# Editing a nanobody against CutA

The target was the divalent-cation tolerance protein CutA from Alphaproteobacteria: MSHSWTYTTWPDPDSAEAAAKQLIEEKLCACANVFRGMISVYRWQGKVETAQEAIMVLKTRTDLAPALCERIVALHPHDEPCVLSLPVDTAGSAAGFLDWIDRETRPSS

The starting binder was a nanobody (VHH) of 118 residues: QVQLVESGGGLVQPGGSLRLSCAASGFTIGSHNVTWVRQAPGKGPEWIAVIGRTGVTLRTDSTKGRFTISRDNAKNTLYLQMTSLKPEDTALYYCAKNRFGNSGILYRGPGTQVTVSS

Backbone model:
Amino acid sequence: MSHSWTYTTWPDPDSAEAAAKQLIEEKLCACANVFRGMISVYRWQGKVETAQEAIMVLKTRTDLAPALCERIVALHPHDEPCVLSLPVDTAGSAAGFLDWIDRETRPSS
Amino acid sequence: QVQLVESGGGLVQPGGSLRLSCAASGFTIGSHNVTWVRQAPGKGPEWIAVIGRTGVTLRTDSTKGRFTISRDNAKNTLYLQMTSLKPEDTALYYCAKNRFGNSGILYRGPGTQVTVSS
Repeated sequence: MSHSWTYTTWPDPDSAEAAAKQLIEEKLCACANVFRGMISVYRWQGKVETAQEAIMVLKTRTDLAPALCERIVALHPHDEPCVLSLPVDTAGSAAGFLDWIDRETRPSS
Repeated sequence: QVQLVESGGGLVQPGGSLRLSCAASGFTIGSHNVTWVRQAPGKGPEWIAVIGRTGVTLRTDSTKGRFTISRDNAKNTLYLQMTSLKPEDTALYYCAKNRFGNSGILYRGPGTQVTVSS
């Protein structure tokens, strides 16, 4: 079983936390970490701008990562949100935690 | 030209209800993720509800389940049903959409004032 680390950004930490609760309840991820106080720096229409945002990282099985991404896109405040999936190195990770991700993302009855 | 115009605000007693409307023109509201945002005086914007293009909704805990977002695609209109209103809900309420993941790229309306006072 392969695992994925999904990096996302949100306009504020409350929207990220609301999404995390829903995604975990749907068993699309095992857990999420919300980090407040992120400064986003980007170019838009020829101008470099900044915004205060939040980061949310979610941990799931790799076979669920596309469904997780699709669900985040469907409920995110932005049309084309930052949702980036990165692979987790199995050999370099705690096996018990990876097993826990598997258990928490199994469909219930 | 993209335009969002809110209505339905006003003065209401604690415990009351309001339904806010957001009329959209220049784009198809059902093809986008659209939000209700509120801003109290001296505070930053607070995202309170989202409805995605597929109809999936998300509500933040700040309203404690008292507000419900919905839309009517035929009327190109977004709604916020507010119940059990409290003085802390006093704010300017506006609808918004944003194309990319950075908050600085925001299409919004002028907003409608909600004032909850005894």

The site on CutA centred on a loop containing His76, Pro77, His78, Asp79 and Glu80. Around it lay helical residues, including Ala18, Ala19, Arg71, Ala74 and Leu75, and a strand surface bearing Tyr42, Trp44 and Glu53. All three of the nanobody's complementarity-determining regions (CDRs) touched the central loop, as did its framework residue Trp47.

Every structure and outcome described here was computed, and none was measured in an experiment. Residues are numbered sequentially along each chain, not by an antibody scheme. Each design was made from, and compared with, the current lead, meaning the best design up to that point.

## Val56 to His and Asn102 to Leu

Changing Val56 to His in CDR2 and Asn102 to Leu in CDR3 gave a design that ranked lower than the starting nanobody. His56 still lay against the target's Arg71 and added a hydrogen bond to it. Asn102 had hydrogen-bonded to CutA's Ser40 and rested on Tyr42, whereas leucine only grazed the target's His78 and Glu80. Losing the polar amide may have outweighed the new bond, although either edit could have been responsible.

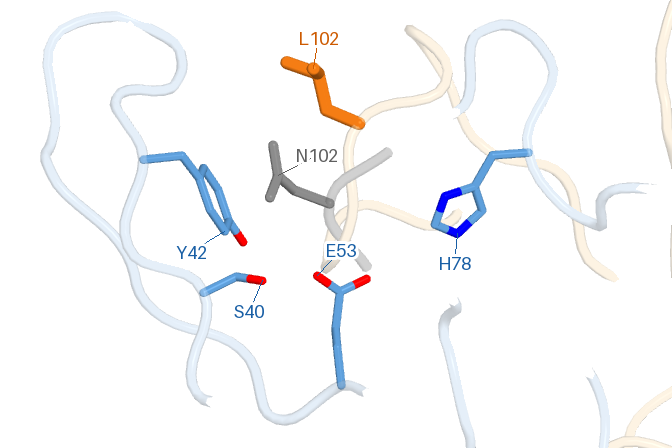
Asn102 to Leu, with the old side chain in gray, the new one in orange, and the target's Ser40, Tyr42, Glu53 and His78 in blue. In every panel, a dashed line is a polar contact in that particular model; the description keeps to bonds found in a majority of the models.

## Val50 to Ala

With Val50 edited to Ala in CDR2, the design came out far behind in the prediction. Valine had packed against CutA's Pro77, and the alanine variant could not be placed reliably on the target. A proline ring offers a small nonpolar surface, and alanine was probably too short to cover it or to support the neighbouring binder residues.

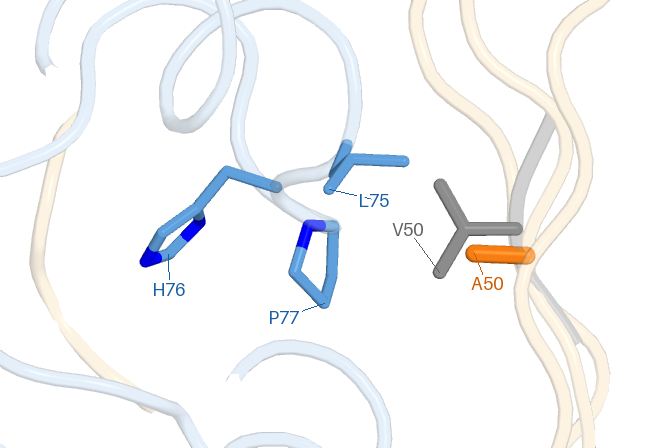
Val50 to Ala, beside the target's Leu75, His76 and Pro77.

## Arg53 to Ala and Leu58 to Tyr

The CDR2 edits Arg53 to Ala and Leu58 to Tyr together ranked far lower than the current lead. Arg53 had formed a salt bridge with the target's Asp79 and a hydrogen bond to its backbone, while Leu58 had sat against CutA's Ala18 and Ala19. The variant had no dependable binding pose. Alanine cannot pair with a carboxylate, and tyrosine may have crowded the helix, so either edit was a plausible cause.

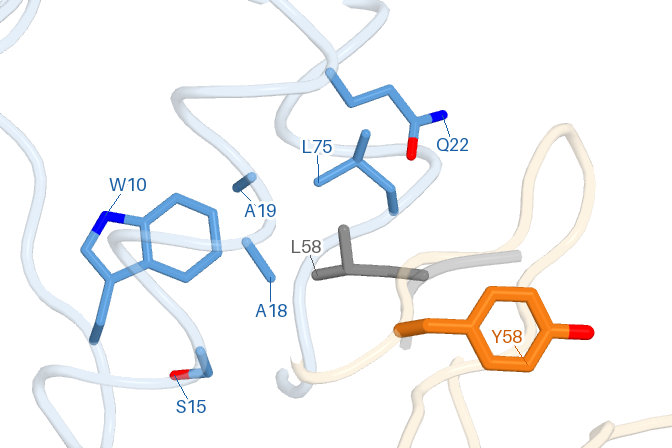
Leu58 to Tyr, with the variant laid onto the earlier design's pose near the target's Ala18, Ala19, Gln22 and Leu75.

## Thr35 to Ile and Leu58 to Val

A design combining Thr35 to Ile in CDR1 with Leu58 to Val in CDR2 fell far behind in the prediction. Thr35 had contacted the target's Pro77, and Leu58 the target's Ala18 and Ala19, but the new complex was too uncertain to interpret. Isoleucine adds bulk and removes a hydroxyl, while valine shortens the reach toward the helix. Their effects could not be separated.

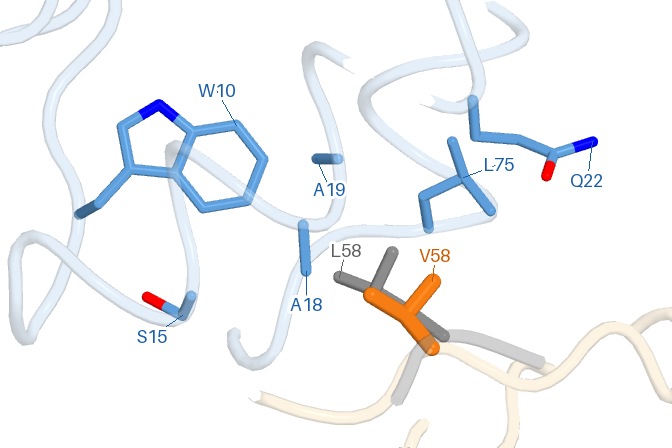
Leu58 to Val, with the target's Ser15, Ala18, Ala19 and Leu75.

## Val56 to Ala

The single CDR2 edit Val56 to Ala ranked higher than the starting nanobody, and this design became the current lead. Valine had packed against CutA's Arg71, whereas alanine only brushed Arg71, Ala74 and Leu75 on the target. Lighter contact does not itself explain a gain. One possibility is that the smaller side chain let CDR2 settle more comfortably beside the helix.

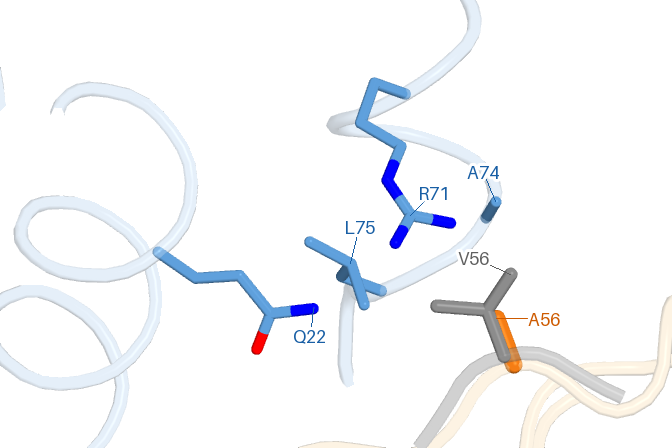
Val56 to Ala, near the target's Gln22, Arg71, Ala74 and Leu75.

## Phe100 to Tyr and Gly104 to Pro

Editing Phe100 to Tyr and Gly104 to Pro, both in CDR3, left the ranking about level. Tyr100 kept the phenylalanine's contact with the target's Glu80 but lost its packing against Trp44 and its backbone hydrogen bond to His78. Gly104 had scarcely reached CutA's Tyr42, whereas proline lay against both Tyr42 and Trp44. The binder's Asn102 also gained a hydrogen bond to the target's Thr9. Gains and losses may have cancelled, and neither edit was kept.

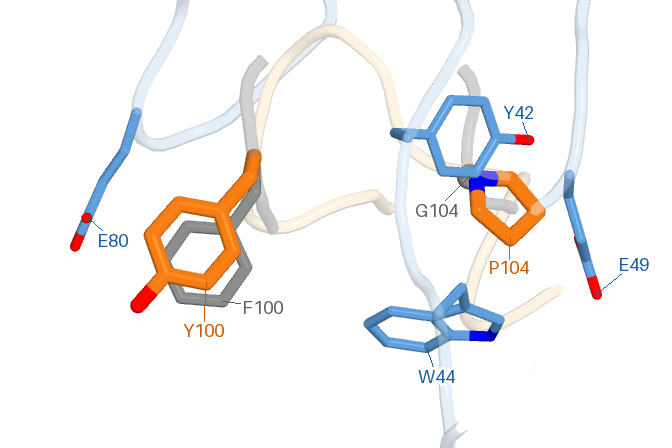
Phe100 to Tyr and Gly104 to Pro, with the target's Tyr42, Trp44, Glu49 and Glu80.

## Thr54 to Phe and Asn102 to Tyr

Thr54 to Phe in CDR2, paired with Asn102 to Tyr in CDR3, came out behind the current lead. Thr54 had lightly touched CutA's Ala74, and phenylalanine found no consistent partner. Tyr102 retained contact with the target's Tyr42 and extended to Trp44.

Elsewhere, the gains included a salt bridge from the binder's Arg53 to the target's Glu80. However, the binder's Trp47 lost contacts with CutA's Asp12 and Pro77, and the binder's Asn98 lost its backbone hydrogen bond to CutA's Asp79. The added bulk may have disturbed the wider fit.

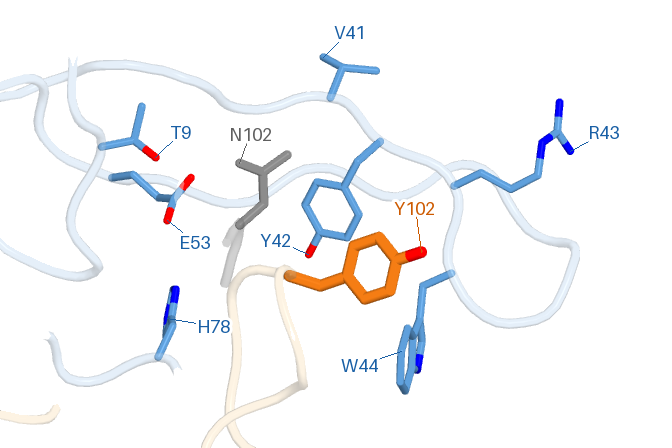
Asn102 to Tyr, among the target's Tyr42, Trp44, Glu53 and His78.

## Gly52 to Glu

The design carrying Gly52 to Glu in CDR2 ranked far lower. Glycine had just reached the target's Ala74, and with glutamate no trustworthy pose emerged. There was probably little room for a side chain here, and a negative charge may also have been unwelcome near an acidic target loop.

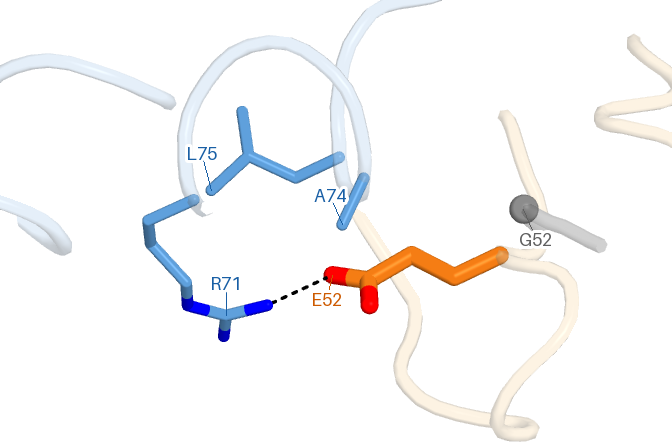
Gly52 to Glu, beside the target's Arg71, Ala74 and Leu75.

## Asn98 to Tyr and Phe100 to Gly

Two CDR3 edits, Asn98 to Tyr and Phe100 to Gly, came out ahead in the prediction and joined Ala56 in the current lead. Asn98 had packed against the target's His78 and hydrogen-bonded to it and to the backbone of Asp79. Tyr98 gave up those bonds but spread across CutA's Pro11, Pro77 and His78, whose rings suit an aromatic partner. Gly100 exchanged the phenylalanine's packing and its bond to the target's His78 for backbone-to-backbone hydrogen bonds with Asp79 and Glu80.

Nearby, the binder's Asn33 took over from Thr35 in packing against CutA's Pro77, and the binder's Trp47 shifted its contacts from the target's Pro11 toward Asp14 and Ser15. The new ring and a more flexible backbone may have worked together, but neither edit was tested alone.

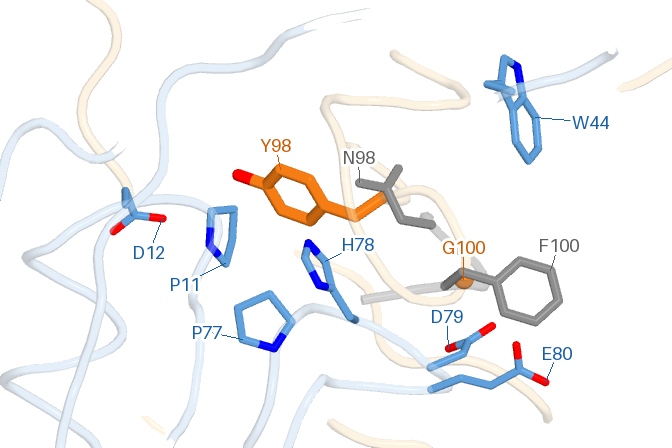
Asn98 to Tyr and Phe100 to Gly, with the target's Pro11, Trp44 and Pro77 through Glu80.

## Ser103 to Thr

Ser103 to Thr in CDR3 ranked about the same as the current lead and was not carried forward. Serine had hydrogen-bonded through its backbone to CutA's Glu53, whereas threonine leaned on the target's Tyr42 and Glu53. The extra methyl group appeared to trade a polar contact for packing of similar value.

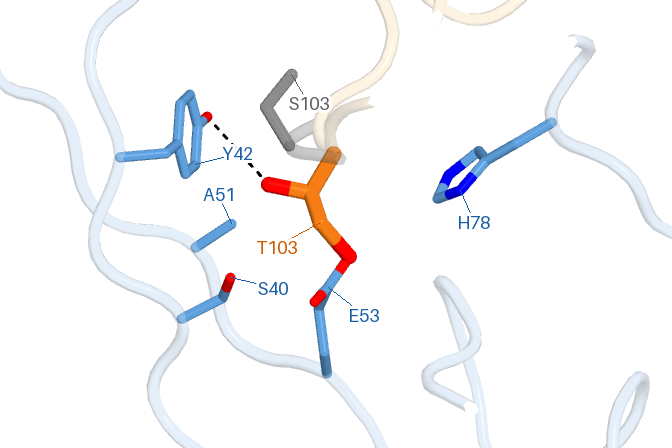
Ser103 to Thr, near the target's Tyr42, Ala51, Glu53 and His78.

## Asn33 to Trp

Changing Asn33 to Trp in CDR1 put the design far behind in the prediction. Asn33 had hydrogen-bonded to the backbone of the target's His76 and His78, packed against Pro77 and His78, and bonded through its own backbone to Asp79. The variant's position on CutA was unresolved. A large indole ring probably could not fit where the compact amide had met the target's main chain.

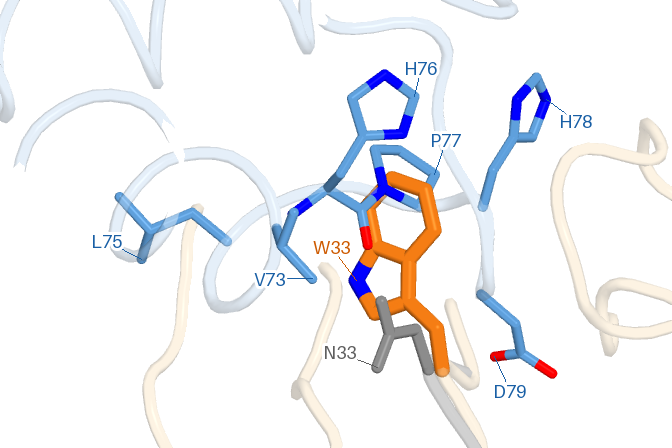
Asn33 to Trp, with the variant laid onto the earlier design's pose beside the target's His76 through Asp79.

## Leu58 to Trp

On its own, Leu58 to Trp in CDR2 ranked far lower. Leucine had nestled among CutA's Ala18, Ala19 and Leu75, and tryptophan yielded no reliable model of the complex. This nonpolar patch seemed to suit a medium-sized aliphatic side chain. The earlier tyrosine and valine designs were consistent with that reading, although each carried a second edit.

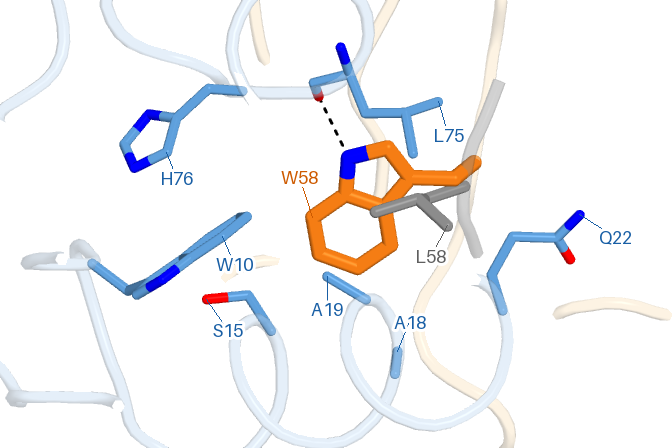
Leu58 to Trp, with the target's Ala18, Ala19, Gln22 and Leu75.

## Thr35 to Gly and Asn102 to Tyr

When Thr35 to Gly in CDR1 accompanied Asn102 to Tyr in CDR3, the design came out far behind. Glycine lost the threonine's faint contact with CutA's Pro77. Asn102 had rested on the target's Tyr42, but tyrosine merely skimmed Tyr42, Glu80 and Cys82. Among other shifts, the binder's Trp47 and Val50 gained packing against the target's Pro77, while the binder's Asn33 lost its packing on the central loop. Glycine may have loosened CDR1, but Tyr102 had also appeared in an earlier lower-ranked design, so the cause remained open.

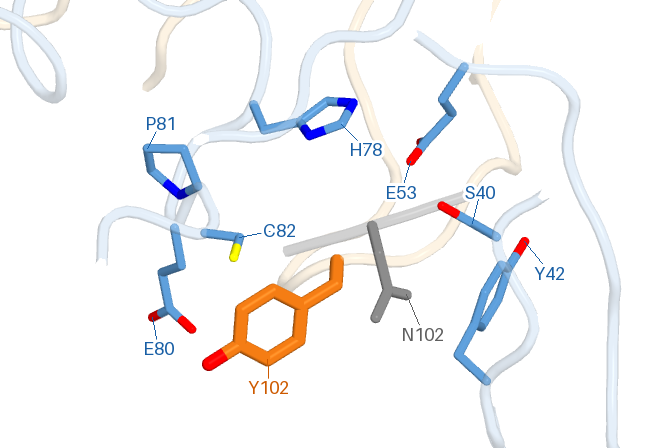
Asn102 to Tyr, near the target's Tyr42, Glu80 and Cys82.

## Asn33 to Phe

Asn33 to Phe in CDR1 ranked far lower than the current lead. A phenyl ring cannot reproduce the asparagine's hydrogen bonds to the backbone of CutA's His76 and His78, and no convincing pose was found. Together with the tryptophan result, this suggested a position that needed a small polar group.

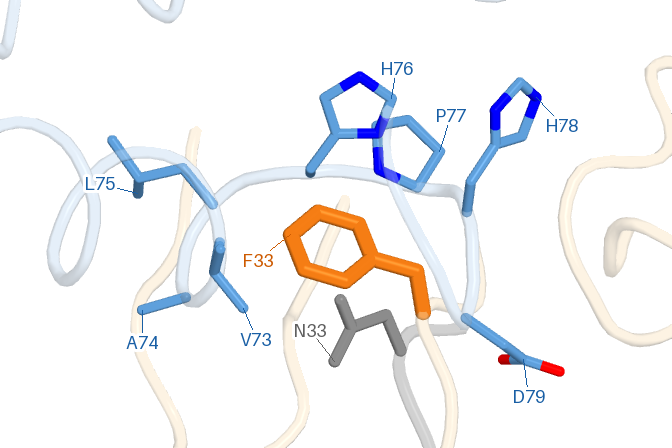
Asn33 to Phe, beside the target's Val73 through Asp79.

## Gly52 to Ala

The CDR2 edit Gly52 to Ala left the design far behind in the prediction. Both residues made only glancing contact with CutA's Ala74, and the binder's Val50 even gained packing against the target's Pro77, so the contacts did not explain the drop. Since glutamate also fared poorly here, CDR2 may depend on a backbone shape or a tight space that suits glycine.

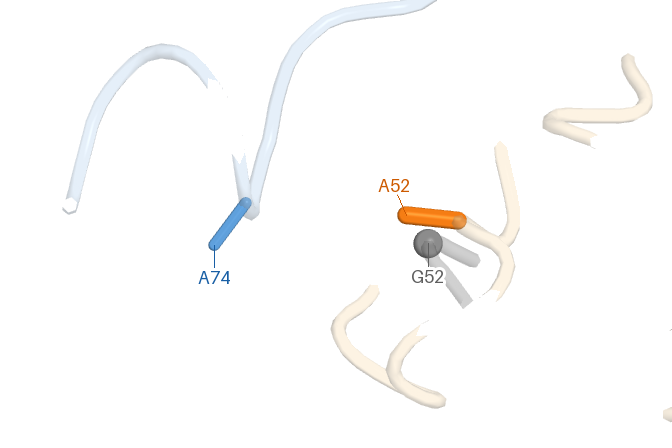
Gly52 to Ala, next to the target's Ala74.

## Ser103 to Gly

With Ser103 edited to Gly in CDR3, the design ranked higher and became the current lead. Gly103 kept the backbone hydrogen bond to CutA's Glu53 and added another to His78. The binder's Arg99 gained packing against the target's Tyr42, and the binder's Asp61 no longer sat close to the like charge of CutA's Glu17. Whereas threonine had made little difference to the ranking, removing the side chain may have freed the backbone to meet the target more closely.

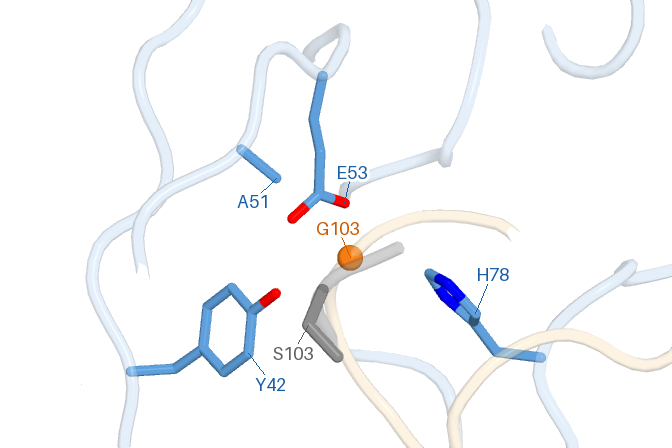
Ser103 to Gly, with the target's Tyr42, Ala51, Glu53 and His78.

## The final design

The best design overall carried Val56 to Ala, Asn98 to Tyr, Phe100 to Gly and Ser103 to Gly. It ranked far higher than the starting nanobody, and its interface was predicted with confidence.

Its sequence was: QVQLVESGGGLVQPGGSLRLSCAASGFTIGSHNVTWVRQAPGKGPEWIAVIGRTGATLRTDSTKGRFTISRDNAKNTLYLQMTSLKPEDTALYYCAKYRGGNGGILYRGPGTQVTVSS

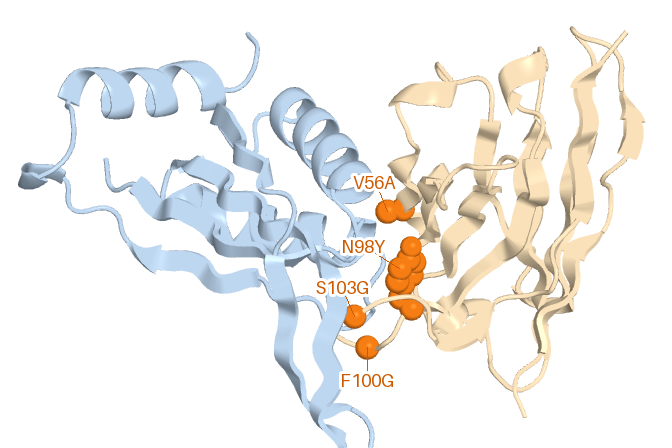
The final complex, with CutA in pale blue, the nanobody in pale orange, and the side chains that differ from the start as orange spheres.

## What CutA wants from a binder

The predictions favored a binder that gripped CutA's loop from His76 to Glu80 with polar contacts. A small amide at binder position 33 bonded to that loop's backbone, while the binder's His32, Arg53 and Lys97 met the target's Asp79 with hydrogen bonds or salt bridges.

In CDR3, the favored combination was an aromatic Tyr98 against the target's Pro11, Pro77 and His78, with glycines at binder positions 100, 101 and 103 supplying backbone hydrogen bonds. The binder's Arg99, Asn102 and Leu106 covered CutA's Tyr42 and Trp44, and the arginine also paired with the target's Glu49.

Along the helices, the predictions favored a small alanine at binder position 56 and leucine at 58. The framework contributed too, with Trp47 lying against the target's Asp12, Asp14, Ser15 and Ala18, and the binder's Asp61 pairing with CutA's Lys21.

The clearest binder changes to avoid were aromatic rings at 33, tryptophan at 58, trimming Val50 to alanine, and adding even a methyl group to Gly52. Designs that replaced Thr35, Arg53, Thr54 or Asn102 also ranked lower, though always alongside another edit, so the predictions gave less certain grounds for preserving those residues.